User: How does this nanobody sit on its target, a RidA family protein from an Actinomycetes bacterium?

Target: MGKRGLGKVVHAGREMVWGKGAVAGGFVFLSGAEARADDTDDPVEGVAAQSELALERIKARLEEAGARLDDVVKFVWYLTDRALEQEFYAARDGWLARHAPKLLAERSYASTLLIVGLAKPEMLVEIDCIAWLGVDSRG

Starting design: QVQLQESGGGLVQAGGSLRLSCAASGSSISGNVVGWYRQAPGKQREFVAISDEITAYYAGSVKGRFTISRDNAKNTVYLQMNSLEPEDTAVYYCNVFKGQFLYWGQGTQVTVSA

The two are predicted to dock like this:
Amino acid sequence: MGKRGLGKVVHAGREMVWGKGAVAGGFVFLSGAEARADDTDDPVEGVAAQSELALERIKARLEEAGARLDDVVKFVWYLTDRALEQEFYAARDGWLARHAPKLLAERSYASTLLIVGLAKPEMLVEIDCIAWLGVDSRG
Amino acid sequence: QVQLQESGGGLVQAGGSLRLSCAASGSSISGNVVGWYRQAPGKQREFVAISDEITAYYAGSVKGRFTISRDNAKNTVYLQMNSLEPEDTAVYYCNVFKGQFLYWGQGTQVTVSA
């Protein structure tokens, strides 16, 4: 099974040097999802809003690859400040309860959280995602 | 940090109704995802319902019959169970997703007789 790219990333009319992700061997690898406004390339305000927007982008990109949120096997969560963890957890869990409740209820994904610097000072969160398209049924 | 205590279980005839309560103490459940799970003898614990402040999701086997709700002022989660069937017999557990942890209650027995 060959490798397939998911297409280019465009922010505010400018093509980025990275793509949305790749599909290989039944896995979907997404580029880190940033919480930028589509039209302006600026982050939205607050870790809750940024987390929800980044997750919405992940959902959309998974769908472009033929996957669903229930197909996710790994999230990596990048936060810029430990003080944001509780607000982030609440936003993440609430969003998953609304959009991927089976995934959340079964906790059928691996998870890593890191406190790190991100590319722009206004960015509070970025999210990596890997999904599996293998022979598994939709949940 | 969060302690959960279920109540309201008991014996009920098929077709009947029961309301479970889950009182939380030590910390508020406001803004947190809450859920109900159940475990029948010899089986794995299975998902029943999960909810944030706005939206609820149910296992297919209970959808339309069970309703999860909460009262943040009383720091309590509820499960209204209608049209009960013998297959609903289980120990029911509430939980709360808070921070890095999943907090569980001790469980309450629900037995549905034919």
């Amino acid at each position: 099974m060959g490798k397939r790219g998911l297409g280019k990333v465009v922010h505010a009319g400018r093509e980025m040097v990275w793509g949305k992700g790749a599909v290989a061997g039944g896995f979907v690898f997404l580029s880190g999802a940033e919480a930028r406004a589509d039209d302006t390339d600026d982050p939205v305000e607050g870790v809750a809003a940024q987390s929800e927007l980044a997750l919405e982008r992940i959902k959309a990109r998974l769908e472009e690859a033929g996957a669903r949120l229930d197909d996710v096997v790994k999230f990596v969560w990048y936060l810029t400040d430990r003080a944001l963890e509780q607000e982030f957890y609440a936003a993440r869990d609430g969003w998953l309860a609304r959009h991927a409740p089976k995934l959340l209820a079964e906790r059928s994904y691996a998870s890593t959280l890191l406190i790190v610097g991100l590319a722009k000072p206004e960015m509070l969160v970025e999210i990596d995602c890997i999904a599996w398209l293998g022979v598994d049924s939709r949940g | 940090q969060v302690q959960l205590q279920e109540s309201g279980g008991g014996l009920v005839q098929a077709g009947g109704s029961l309301r479970l309560s889950c009182a939380a103490s030590g910390s508020s459940i406001s803004g947190n995802v809450v859920g109900w799970y159940r475990q029948a003898p010899g089986k794995q614990r299975e998902f029943v319902a999960i909810s944030d402040e706005i939206t609820a999701y149910y296992a297919g086997s209970v959808k339309g019959r069970f309703t999860i709700s909460r009262d943040n002022a009383k720091n309590t989660v509820y499960l209204q169970m209608n049209s009960l069937e013998p297959e609903d017999t289980a120990v029911y557990y509430c939980n709360v997703f808070k921070g890095q942890f999943l907090y569980w209650g001790q469980g309450t027995q629900v037995t549905v007789s034919a």

Reply: The structures and outcomes described here are model predictions, plausible but not verified by measurement. Numbering is sequential along each chain and follows no antibody scheme.

The nanobody covers a mostly helical surface. In CDR1, Val33 rests on target Asp93 and Ala97. In CDR2, Ile50 meets target Leu104 and Ala105, Asp52 forms a salt bridge with target Arg98, and Tyr57 lies against target Pro101 and Lys102. Framework Phe47 touches target Ala105, whose backbone hydrogen-bonds to framework Tyr37. In CDR3, Phe97, Gln100 and Leu102 contact target Leu104, Tyr89 and Arg107, respectively.

User: What do Lys98→Leu and Leu102→Gly do in the binder's CDR3?

Reply: Together they are predicted to improve binding, and this design becomes the reference for the next comparison. Binder Lys98 has no lasting contact, whereas Leu98 hydrogen-bonds through its backbone to target Gln86. Gly102 gives up leucine's packing against target Arg107, which now hydrogen-bonds to binder Asn95, and binder Gln100 eases off target Tyr89. Removing bulk may let the loop settle differently.

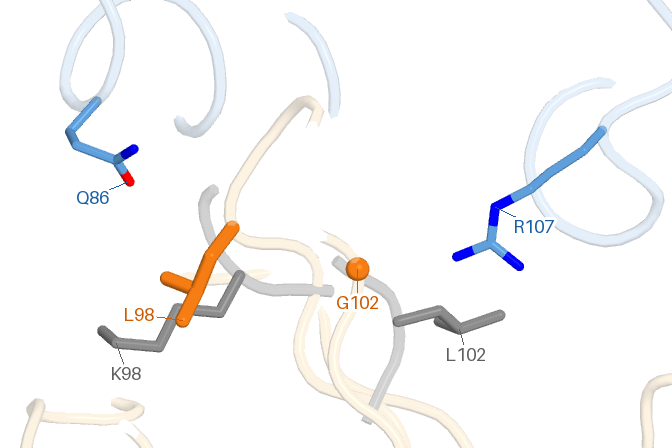
Lys98→Leu and Leu102→Gly near target Gln86 and Arg107, with old side chains gray, new ones orange and target residues blue. The close-ups each come from a single predicted structure, whose polar contacts are dashed; the description keeps to bonds found in a majority of the models.

User: What about Asn32→Arg in CDR1?

Reply: This change is computed to be favorable and joins the reference. Asparagine only grazes target Ala90. Arginine packs against it and hydrogen-bonds to target Gln86, probably because its long side chain can lie along the helix and deliver a polar tip one turn away.

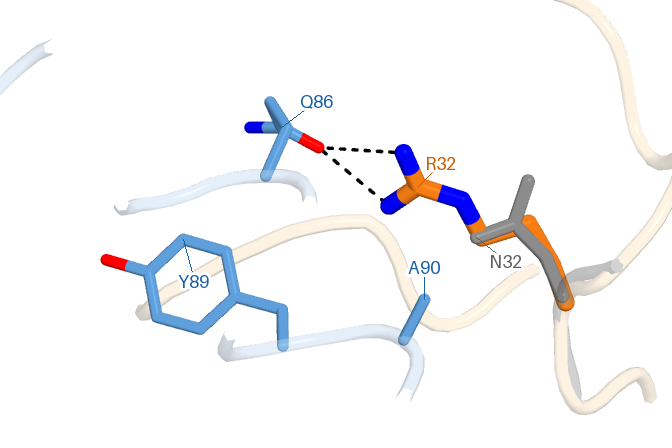
Asn32→Arg beside target Gln86, Tyr89 and Ala90.

User: And Arg32→Lys?

Reply: It underperforms in silico, so arginine stays. Lysine holds neither target Gln86 nor Ala90, and binder Leu98 loses its backbone hydrogen bond. Positive charge alone seems insufficient without arginine's reach and broad hydrogen-bonding group.

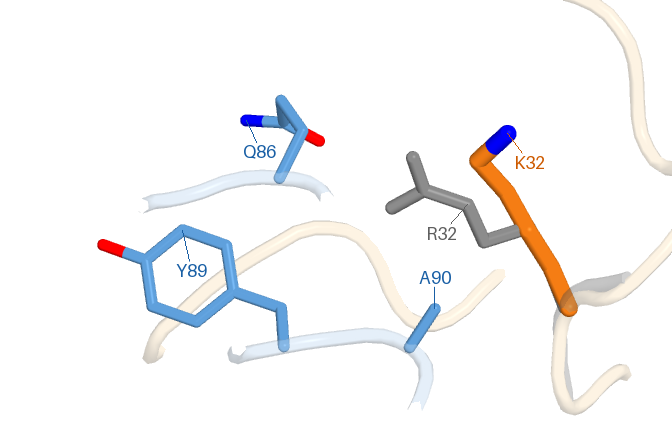
Arg32→Lys with target Gln86, Tyr89 and Ala90.

User: How do Arg32→Ala, Asn95→Trp and Phe97→Tyr fare together?

Reply: They are predicted to destabilize the complex greatly and are not kept. The binder cannot be placed reliably, so its new contacts are unknown. In the reference, Arg32 and Asn95 hydrogen-bond to target Gln86 and Arg107, while Phe97 nestles among target Asp93, Leu104 and Arg107. Any of the three changes could contribute.

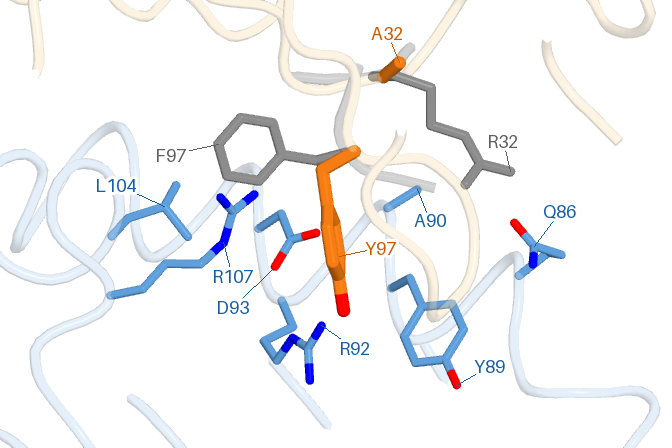
Phe97→Tyr and Arg32→Ala laid onto the reference pose, near target Gln86, Ala90, Asp93, Leu104 and Arg107.

User: What happens with Val33→Tyr, Leu98→Lys and Gly99→His?

Reply: The combination is computed to be strongly unfavorable, leaving the reference unchanged. No dependable binding geometry emerges. In the reference, Val33 fits against target Asp93 and Leu104, Leu98 bonds to target Gln86, and Gly99 skims target Tyr89 and Arg92. Rings replacing small residues might crowd the helix, though the restored lysine could also matter.

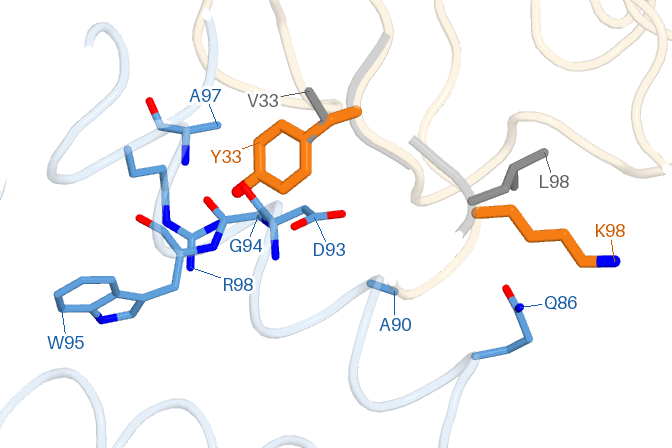
Val33→Tyr and Leu98→Lys laid onto the reference pose, near target Gln86, Asp93 and Ala97.

User: What about Tyr57→Arg with Phe97→Leu?

Reply: This pair is predicted to impair binding severely and is dropped. It removes one aromatic ring from target Pro101 and Lys102, and another from target Asp93, Leu104 and Arg107. Losing both flat surfaces may be costly, but the new pose is too uncertain to interpret.

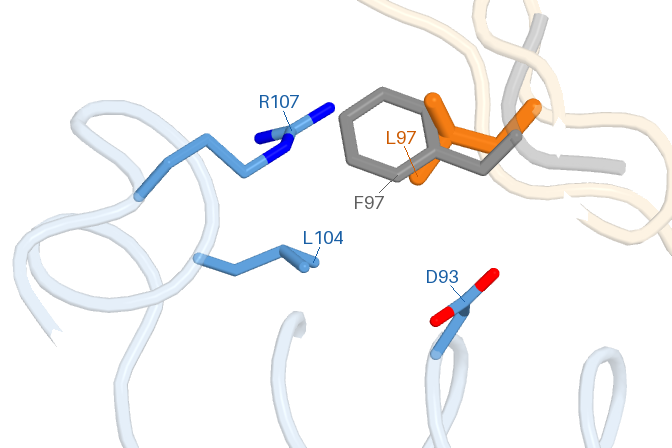
Phe97→Leu among target Asp93, Leu104 and Arg107.

User: How does Arg32→Tyr compare?

Reply: It underperforms the reference in silico. Tyrosine still touches target Ala90 but lacks arginine's hydrogen bond to target Gln86. Binder Leu98 also loses its bond there, and Phe97 leaves target Asp93, although Asp52 gains contact with target Ala97. Packing alone apparently cannot replace arginine, which stays.

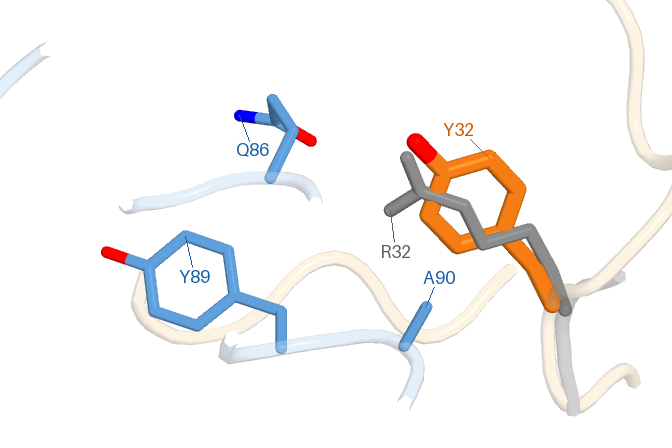
Arg32→Tyr beside target Gln86, Tyr89 and Ala90.

User: And Arg32→Ser with Phe97→Ile?

Reply: These changes are computed to be highly unfavorable, and neither is retained. There is no trustworthy pose to explain why. Serine is probably too short to reach target Gln86 as arginine does, and branched isoleucine may fit poorly where the ring meets target Leu104 and Arg107.

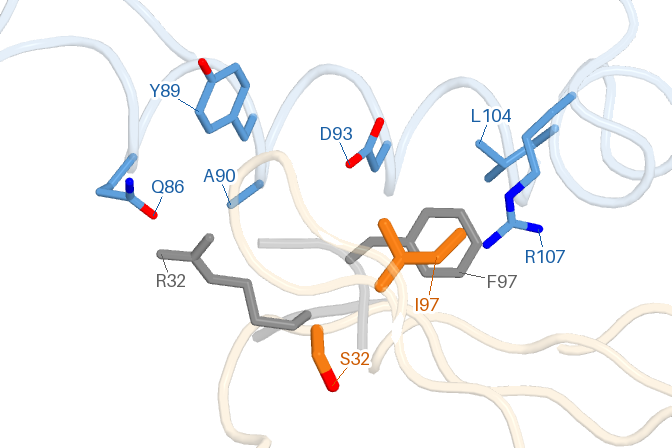
Phe97→Ile and Arg32→Ser with target Gln86, Ala90, Asp93, Leu104 and Arg107.

User: What does Gly102→Leu, a return to the starting residue, do?

Reply: It is predicted to destabilize the complex, so glycine remains. Leucine again leans on target Arg107, and starting contacts with target Tyr89, Ala97 and Arg98 return. However, binder Arg32 loses target Gln86 and Ala90, and Ile50 loses target Pro101. A side chain can thus add a local contact while apparently shifting the binder away from more useful ones.

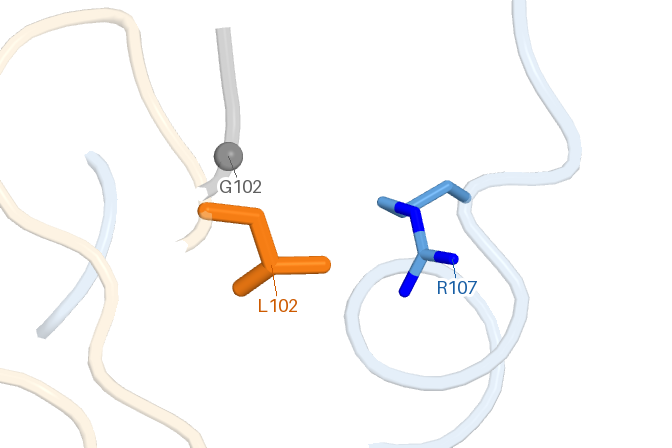
Gly102→Leu next to target Arg107.

User: How about Tyr57→Trp, Leu98→Lys and Gly102→Glu?

Reply: This design underperforms by a wide margin in silico and is set aside. It enlarges the ring facing target Pro101 and Lys102 and puts two charges into CDR3, one at the residue bonding to target Gln86 and one at a glycine without stable contacts. With the binder's placement unresolved, the cause is unclear.

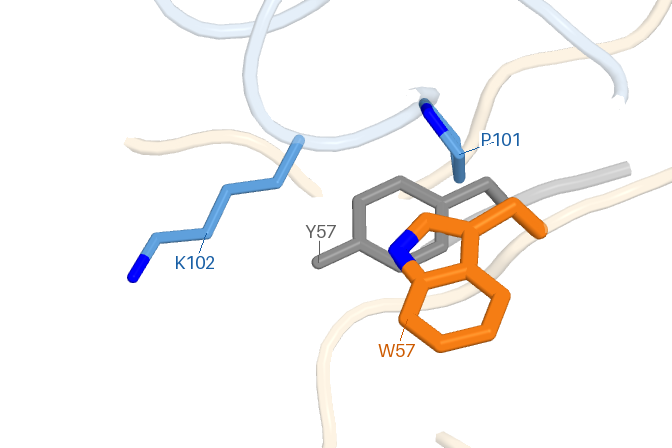
Tyr57→Trp beside target Pro101 and Lys102.

User: What does Ile50→Val do in CDR2?

Reply: The change is predicted to impair binding, so isoleucine is kept. Isoleucine spans target Pro101 and Ala105, whereas valine, one carbon smaller, reaches only the alanine. Binder Arg32 also loses its packing on target Ala90, and Leu98 its backbone bond, suggesting that this small gap affects the wider fit.

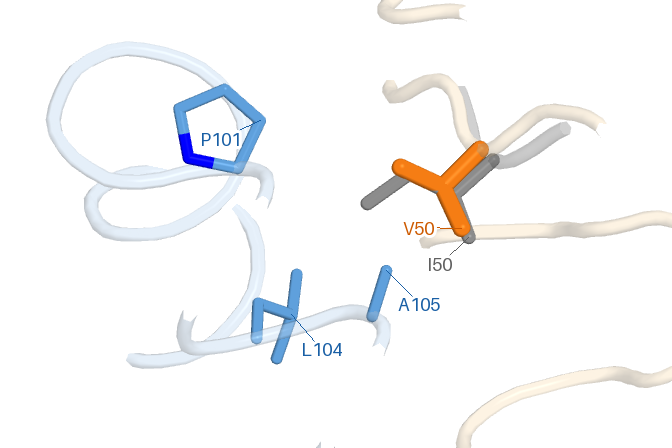
Ile50→Val with target Pro101, Leu104 and Ala105.

User: And Gly31→Lys, Arg32→Met and Thr55→Glu?

Reply: The set is computed to be very unfavorable, and the reference stands. There, Gly31 just brushes target Ala90, and Thr55 target Ala97 and Arg98, so longer side chains might not fit. Methionine also lacks the donor groups with which arginine bonds to target Gln86. These remain guesses, since no reliable arrangement is found.

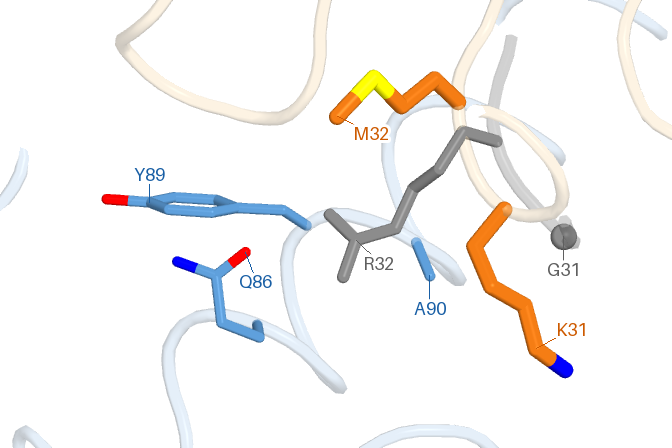
Arg32→Met and Gly31→Lys near target Gln86, Tyr89 and Ala90.

User: What about Tyr57→Lys?

Reply: It is predicted to destabilize the complex substantially and is not adopted. Tyrosine covers target Pro101 and Lys102, while lysine lies against target Arg98 and Pro101. Other binder residues gain contacts with target Gly94, Ala97 and Arg98, but Arg32 leaves target Ala90, Phe97 leaves target Asp93, and Leu98 loses its hydrogen bond. A flexible cation probably suits this positively charged patch less than a ring does.

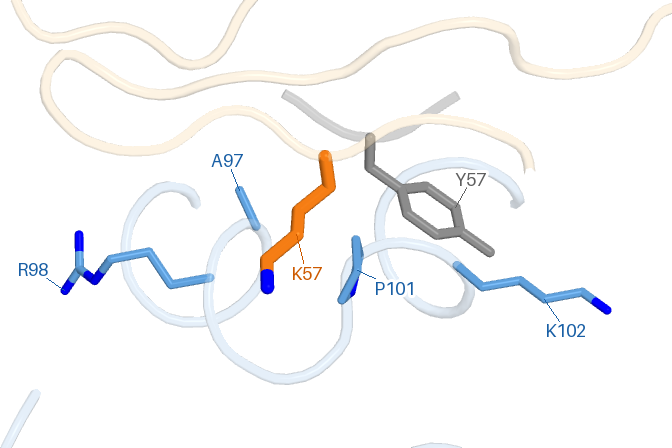
Tyr57→Lys with target Ala97, Arg98, Pro101 and Lys102.

User: How does Phe97→Tyr fare alone?

Reply: In silico it underperforms, so phenylalanine stays. The ring keeps target Asp93 and Leu104 but loses target Arg107. The added hydroxyl may displace the ring or be costly to bury.

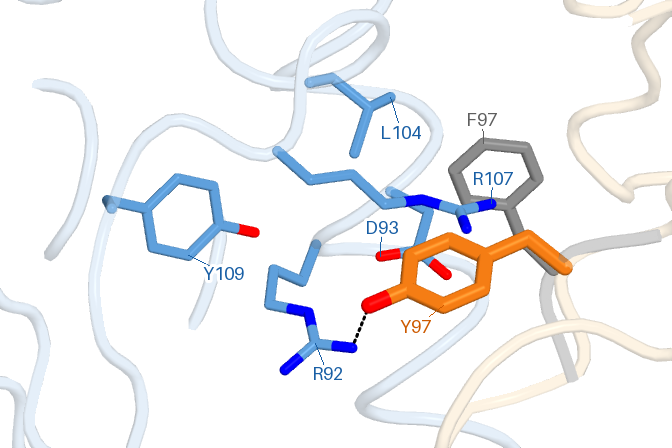
Phe97→Tyr among target Arg92, Asp93, Leu104, Arg107 and Tyr109.

User: What happens with Ile50→Leu and Asn95→Tyr?

Reply: They are predicted to impair binding greatly, and both are discarded. Leu50 adds target Leu104 to isoleucine's contacts, and Tyr95 packs against target Arg107 while still hydrogen-bonding to it, so the local contacts do not explain the result. The cost may lie elsewhere: despite gains at target Ala97 and Tyr89, binder Arg32, Tyr57 and Phe97 lose their packing against target Ala90, Lys102 and Asp93, respectively.

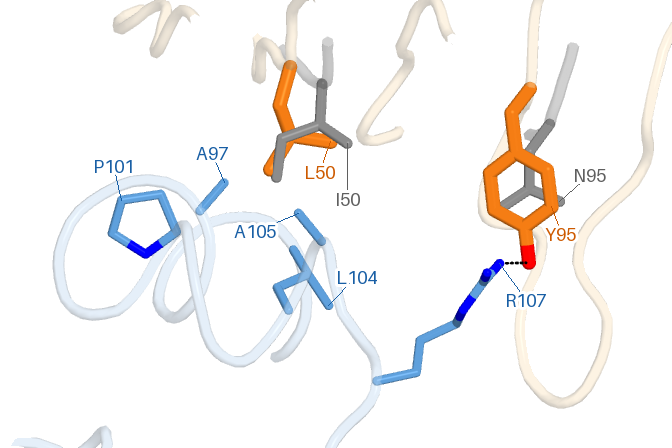
Ile50→Leu and Asn95→Tyr with target Pro101, Leu104, Ala105 and Arg107.

User: What about Ala56→Pro, Tyr57→Phe and Gln100→Glu?

Reply: This design outperforms the reference in silico and replaces it. Gln100 only grazes target Tyr89, whereas Glu100 forms a salt bridge with target Arg92. Phe57 keeps tyrosine's contacts with target Pro101 and Lys102, suggesting that they need no hydroxyl. Neither alanine nor proline at binder position 56 steadily touches the target, though proline may stiffen CDR2. The salt bridge is a plausible contributor, but no change is isolated.

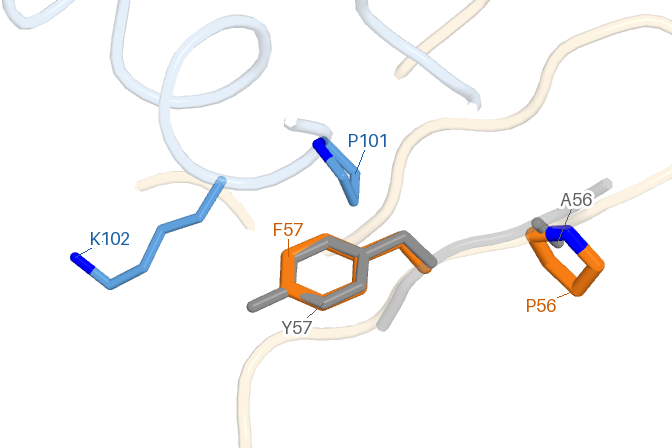
Tyr57→Phe and Ala56→Pro near target Pro101 and Lys102.

User: Which design is best overall?

Reply: That last design is predicted to improve binding greatly over the start, with moderate confidence in its modelled interface. It carries Asn32→Arg, Ala56→Pro, Tyr57→Phe, Lys98→Leu, Gln100→Glu and Leu102→Gly.

Final design: QVQLQESGGGLVQAGGSLRLSCAASGSSISGRVVGWYRQAPGKQREFVAISDEITPFYAGSVKGRFTISRDNAKNTVYLQMNSLEPEDTAVYYCNVFLGEFGYWGQGTQVTVSA

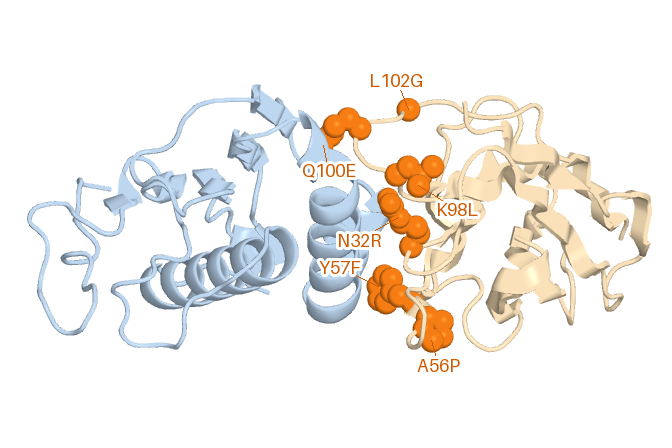
The final complex, with the target pale blue, the binder pale orange and side chains that differ from the start as orange spheres.

User: What does this target want from a binder?

Reply: The predictions favor closely fitted nonpolar packing flanked by polar contacts. The packing comes from binder Ile50 across target Pro101 and Ala105, a phenylalanine or tyrosine at binder position 57 over target Pro101 and Lys102, and binder Phe97 among target Asp93, Leu104 and Arg107. Binder Val33, Tyr37 and Phe47 complete that surface.

Among polar residues, binder Arg32 has the clearest support, reaching past target Ala90 to Gln86. The favored design also pairs binder Asp52 with target Arg98, Glu100 with target Arg92 and Asn95 with target Arg107, though their separate contributions are untested. Glycine is preferred to leucine at binder position 102 despite making no steady contact.

On the binder, the predictions argue against lysine or tyrosine at 32, valine at 50, lysine at 57 and tyrosine at 97. They also disfavor added bulk that gains a nearby contact at the expense of others across the interface.